# Design review: a minibinder against HypA

The target, the bacterial hydrogenase maturation factor HypA: MHELGVVIEVVKTVEKVAVEQQLTKIDTVILQIGELSSMIPRYVEQCYPAAVDGTILEGTNLKIEVLPGNALCKECNKVFNLIQNNSKCPHCGSNDFEIISGREFFIKEIVAY

The starting design, a 63-residue minibinder: MKRIRFFEVPPEDAEAFLERVREAVKKKPNPDDISITVSFDPETGLFRILVRNSSGRDVIDLQ

Here is the predicted structure of the unmutated complex.
């Protein structure tokens, strides 16, 4: 499961930032994960307690915001949601598109004291 | 409470993005409570921009 390794890297990044910003206590870590990402939110949530155990992030809240997977239709140049439309443009019926969002995985924000 | 918003941008976009961040901060009700920290991460090749708001309010909206 690659989610554990990725969450460990998130912890390292937040710890580095906490030192740089002179933060005493982290309350919440907010991630943004695209719905087309290989990182599954439920698995990230399941890995989080183990990843933060013994770190500055132990006992913190994790929030995940799921970002839409949108595509640009190459036939009609309209944007549509890929999953909601089963990979087919709802405006012209084309399956020729370019994915423009939905593969994200990043730290959006931390809340601290 | 403090809120710290993270942005990562490639070097070619960093100056323009930082200008957008500065303009967004000026529009906030109390811009003196907001600080901007810029660093470069050699492992990713990206600039990291941290926008810290010590008031606990939402930091910025870059639209």
């Amino acid at each position: 499961m690659h989610e554990l390794g990725v969450v460990i890297e998130v912890v390292k990044t937040v710890e580095k930032v906490a030192v740089e910003q002179q933060l005493t206590k982290i309350d919440t870590v907010i991630l943004q994960i695209g719905e087309l990402s290989s990182m599954i939110p439920r698995y990230v949530e399941q890995c989080y307690p183990a990843a933060v155990d013994g770190t500055i992030l132990e006992g913190t809240n994790l929030k995940i915001e799921v970002l839409p997977g949108n595509a640009l239709c190459k036939e009609c140049n309209k944007v549509f949601n890929l999953i909601q439309n089963n990979s087919k443009c709802p405006h012209c019926g084309s399956n020729d598109f370019e994915i423009i969002s939905g593969r994200e995985f990043f730290i959006k924000e931390i809340v601290a004291y | 409470m403090k809120r710290i918003r993270f942005f990562e941008v490639p070097p070619e976009d960093a100056e323009a993005f930082l200008e957008r961040v500065r303009e967004a901060v000026k529009k906030k009700p109390n811009p003196d409570d907001i600080s901007i920290t810029v660093s470069f991460d050699p492992e990713t090749g990206l600039f990291r921009i941290l926008v810290r708001n010590s008031s606990g309010r939402d930091v910025i909206d870059l639209q």

The site combines a target strand, Ile107 to Tyr113, with a helix bearing Lys16, Val17, Glu20 and Gln21, and the nearby loop residue Leu23. The binder's first strand pairs with the target strand, while its second and third face the helix.

All structures and effects on binding here come from computational prediction, not measurement. Each candidate carries one binder mutation and is compared with the incumbent, the best design so far.

## The paired strands

The first candidate changes arginine 3 to methionine and ranks far lower than the starting design. Arg3 lies against the target's Glu109 and Val111, forming a salt bridge with the glutamate. Methionine is long but uncharged, and the model cannot place this binder reliably, which suggests the charge pair matters.

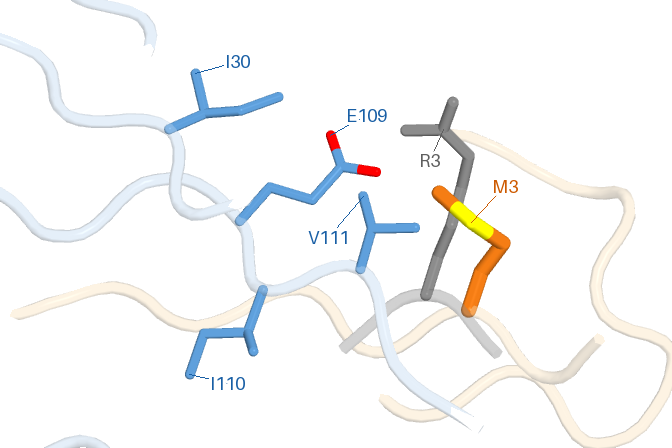
Arginine 3 to methionine near the target's Glu109 and Val111, with the old side chain gray, the new one orange and target residues blue. In every panel, a dashed line is a polar contact in that particular model; the description keeps to bonds found in a majority of the models.

Isoleucine 4 to glutamine also ranks far worse. Ile4 rests on the target's Gln21, Leu23 and Ile110, and its backbone hydrogen-bonds to Ile110. The candidate has no dependable pose; a polar amide probably suits this largely greasy patch poorly.

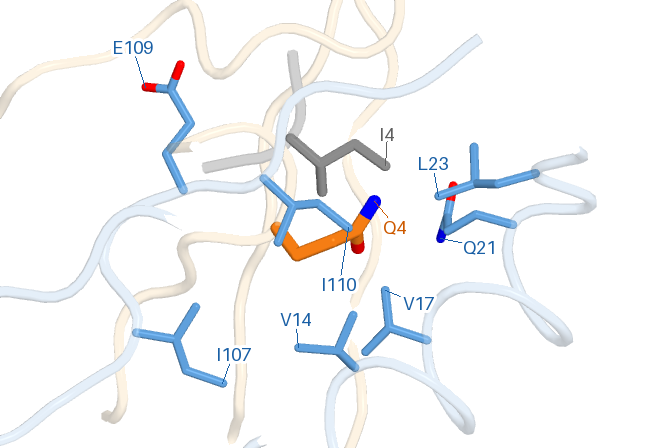
Isoleucine 4 to glutamine, laid onto the earlier design's pose, by the target's Gln21, Leu23 and Ile110.

Lysine 2 to arginine scores below the incumbent. Both residues pair backbones with the target's Ala112 and lean on Tyr113, but arginine loses the hydrogen bond to Tyr113's backbone. Elsewhere, binder Phe6 leaves the target's Glu109, and binder Glu43 gains a salt bridge with Lys16. The bulkier tip may fit less well here.

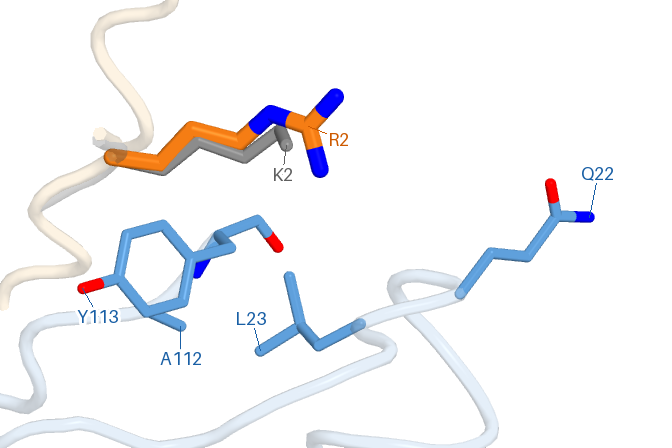
Lysine 2 to arginine beside the target's Ala112 and Tyr113.

Phenylalanine 6 to leucine ranks higher and becomes the incumbent. The ring touches the target's Val17 and Ile107 through Ile110; leucine keeps just the Ile107 contact and the backbone bond to Lys108. Binder Ile4 stops packing against Ile110, and Thr37 loses its bond to Gln21. However, binder Asp41 and Glu43 gain salt bridges with the target's Lys16, as does Arg48 with Glu20. The smaller side chain may let the binder settle differently against the helix.

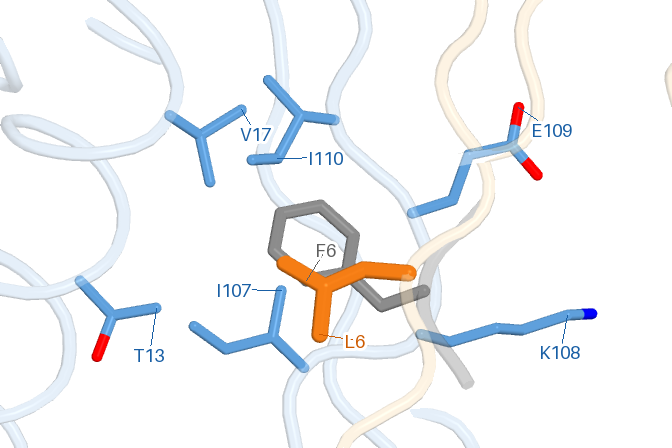
Phenylalanine 6 to leucine near the target's Val17, Ile107 and Ile110.

With leucine 6 to tryptophan, binding is much less likely, by the model. Leucine fits against the target's Ile107, whereas tryptophan leaves the binder's position uncertain. Its double ring is probably too large for the space between strand and helix.

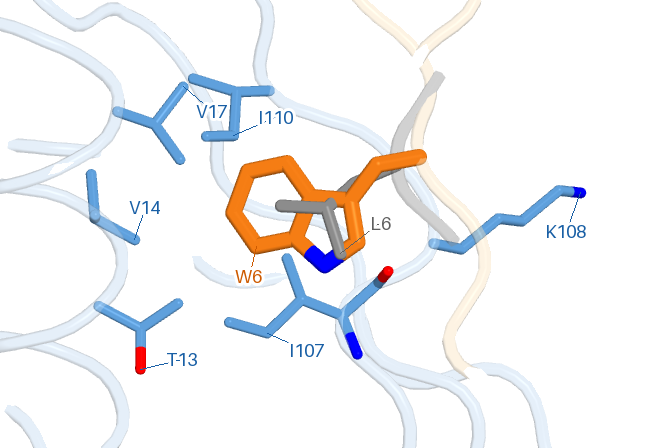
Leucine 6 to tryptophan near the target's Val17, Ile107 and Ile110.

Arginine 5 to leucine ranks far lower. Arg5 lies along the target's Lys108 and hydrogen-bonds to its backbone. Leucine's side chain cannot donate that bond, a plausible reason why no convincing complex emerges.

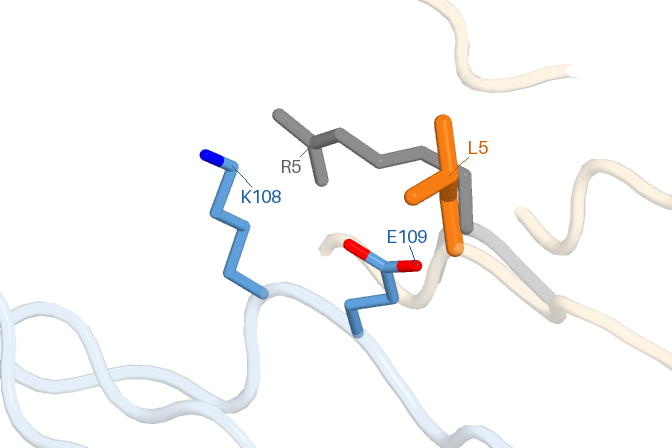
Arginine 5 to leucine beside the target's Lys108 and Glu109.

## The Lys16 edge and the strand pairing

Glutamate 43 to methionine is predicted to destabilize the complex. Glu43, in a binder loop, forms a salt bridge with the target's Lys16, while methionine finds no lasting partner. Binder Leu6 gains contact with the target's Ile110, but the bridges from binder Asp41 and Arg48 disappear, suggesting these charge pairs support one another.

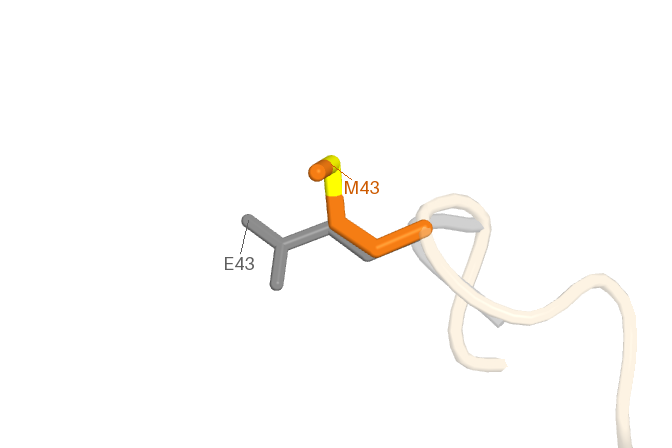
Glutamate 43 to methionine, with the old binder laid onto the new pose and no target residue close enough to draw.

Isoleucine 4 to arginine scores far below the incumbent. A long, charged side chain replaces one nestled against the target's Gln21 and Leu23, and no trustworthy pose results. Burying that charge is likely to be costly.

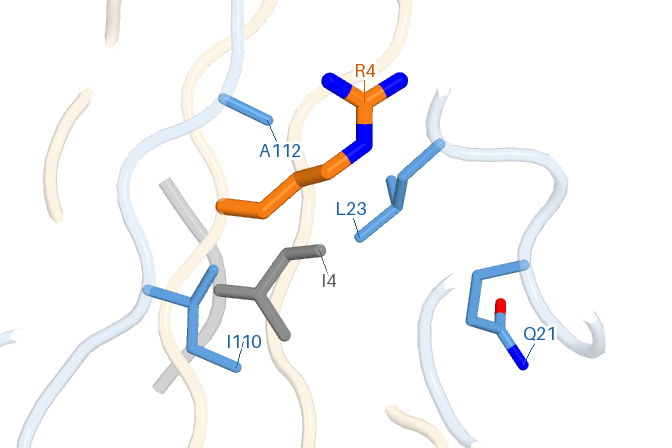
Isoleucine 4 to arginine near the target's Gln21, Leu23 and Ile110.

Lysine 2 to valine ranks better and is carried forward. The backbone bond to the target's Ala112 remains, while side-chain packing shifts from Tyr113 to Ala112. Binder Thr37 also recovers its bond to the target's Gln21. Valine's branched shape favors strands, which may steady the pairing.

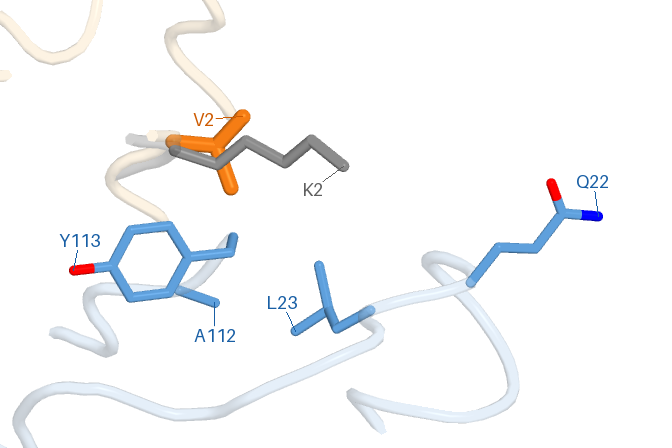
Lysine 2 to valine beside the target's Ala112 and Tyr113.

Glutamate 43 to arginine ranks worse. The reversed charge trades a salt bridge with the target's Lys16 for one with Glu9. Binder Asp41 also releases Lys16, and Val2 stops packing against Ala112. As with methionine, removing the acid appears to unsettle this edge.

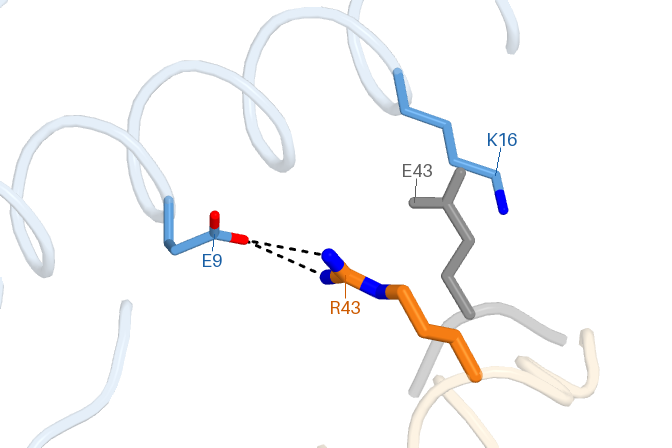
Glutamate 43 to arginine with the target's Glu9 and Lys16.

Isoleucine 4 to lysine makes the design far less likely to bind, by the model. Isoleucine's fit against the target's Gln21 and Leu23 gives way to an unresolved pose. Taken with glutamine and arginine, this points to a need for a nonpolar side chain.

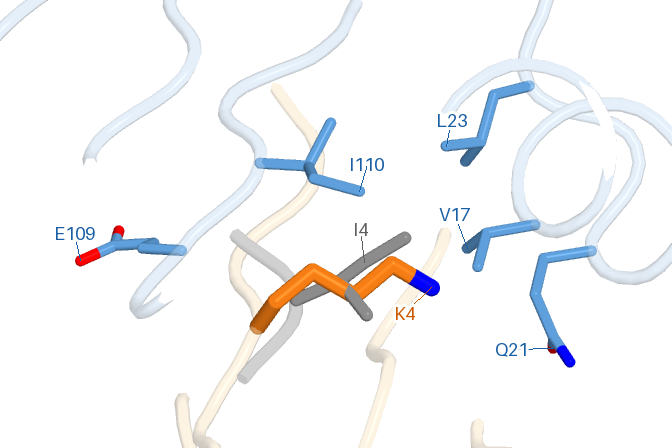
Isoleucine 4 to lysine near the target's Val17, Gln21 and Leu23.

Leucine 6 to valine ranks about level with the incumbent, so leucine stays. In this incumbent, Leu6's only steady contact is its backbone bond to the target's Lys108. Valine keeps it and adds packing against Ile107 and Ile110, to no clear benefit. Modest size seems to count for more here than extra contact.

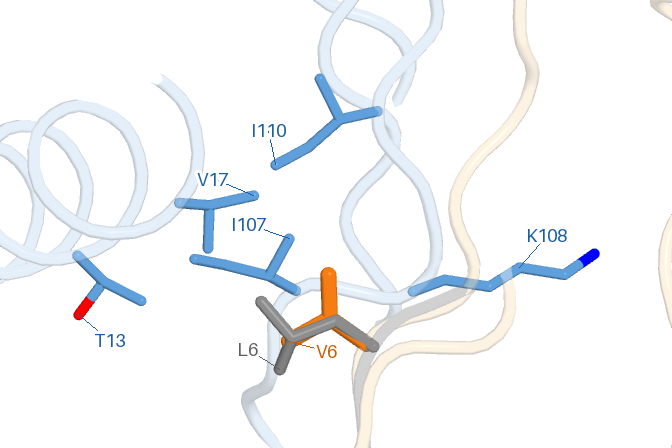
Leucine 6 to valine near the target's Ile107, Lys108 and Ile110.

## The helix face

Threonine 37 to arginine, on the binder's second strand, scores below the incumbent. Threonine hydrogen-bonds to the target's Gln21; arginine instead rests against Glu20 without forming a salt bridge. The short polar side chain seems better matched to the distance.

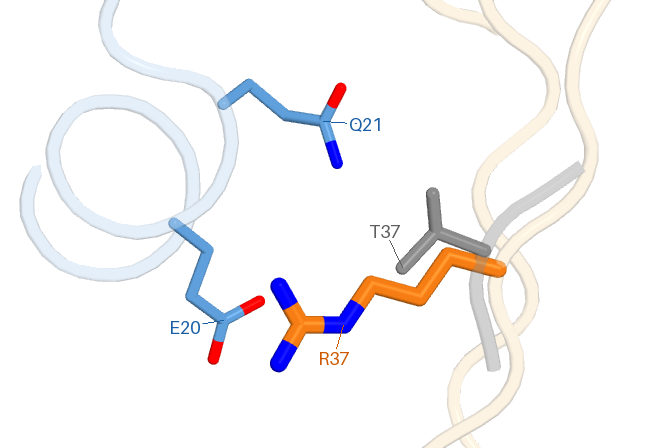
Threonine 37 to arginine facing the target's Glu20 and Gln21.

Leucine 50 to phenylalanine, on the third strand, ranks much lower. Both residues touch the target's Val17 and Gln21, and binder Ser39 gains a hydrogen bond to Glu20. However, binder Arg52 loses a bond to Gln21, Asp41 its bridge to Lys16, and Val2 its packing on Ala112. The larger ring may wedge the surfaces out of alignment.

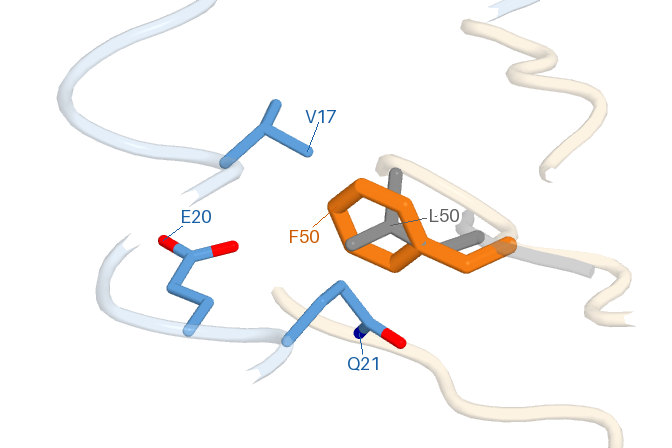
Leucine 50 to phenylalanine by the target's Val17, Glu20 and Gln21.

## The binder's C-terminal loop

Valine 59 to asparagine scores above the incumbent and replaces it. Either residue only grazes the target's Glu109. Binder Ile4 gains contact with the target's Val17, while Val2 loses its packing against Ala112. A polar residue may suit this peripheral spot, but the contacts do not clearly explain the gain.

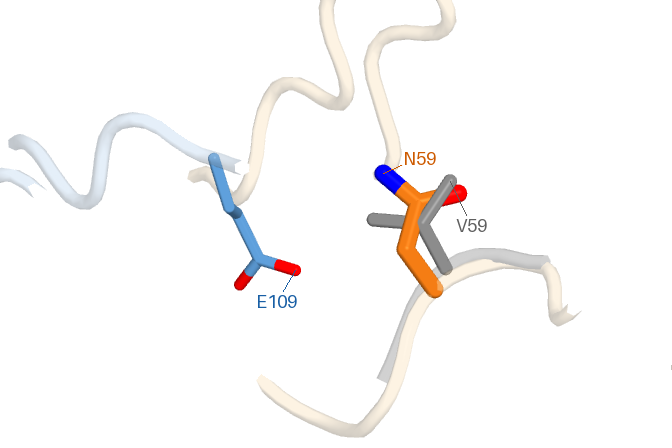
Valine 59 to asparagine near the target's Glu109.

Aspartate 58 to proline leaves the ranking essentially unchanged and is not kept. Neither residue makes a persistent contact with the target, and the loop appears to tolerate the stiffer backbone.

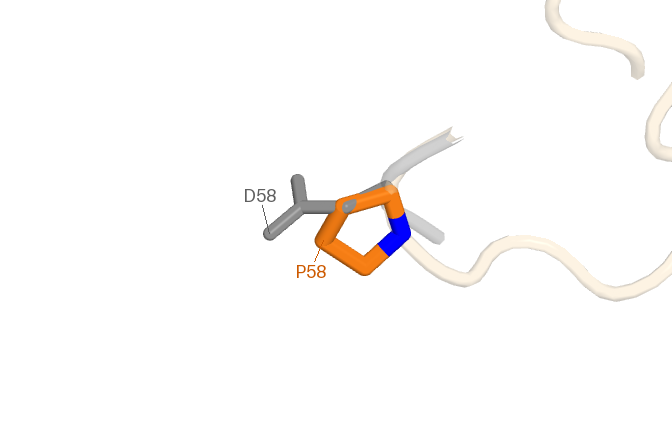
Aspartate 58 to proline, with no target residue close enough to draw.

## What the target asks of a binder

The best design combines phenylalanine 6 to leucine, lysine 2 to valine and valine 59 to asparagine. It ranks far higher than the start, with a confidently predicted interface.

Its sequence: MVRIRLFEVPPEDAEAFLERVREAVKKKPNPDDISITVSFDPETGLFRILVRNSSGRDNIDLQ

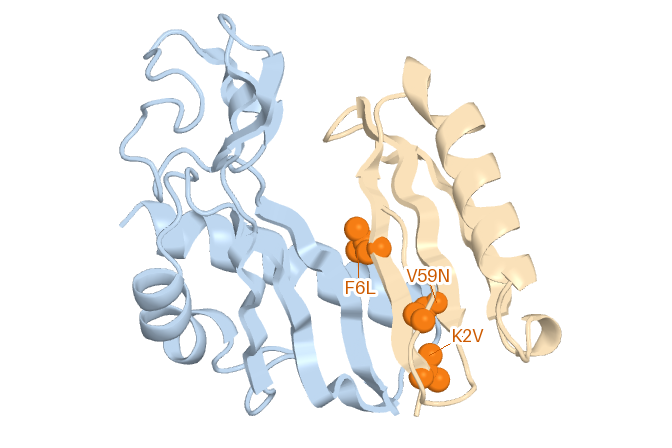
The final complex, target pale blue and binder pale orange, with side chains that differ from the start as orange spheres.

The predictions favor a binder strand whose positions 2, 4 and 6 pair backbones with the target's Ala112, Ile110 and Lys108. Valine suits position 2, isoleucine fills the patch by the target's Val17, Gln21 and Leu23 from position 4, and leucine or valine suits position 6. On the strand's other face, arginines at 3 and 5 engage the target's Glu109 and Lys108 backbone.

Against the helix, the model favors leucine at binder position 50, short polar Thr37 toward the target's Gln21, and acidic Glu43 toward Lys16. Binder Arg48 and Arg52, never varied, reach the target's Glu20 and Gln21. At the periphery, asparagine is preferred to valine at binder position 59.

The predictions argue against polar or charged residues at binder position 4, nonpolar replacements for arginines 3 and 5, arginine at 2 or 37, loss of the acid at 43, and aromatic bulk at 6 or 50.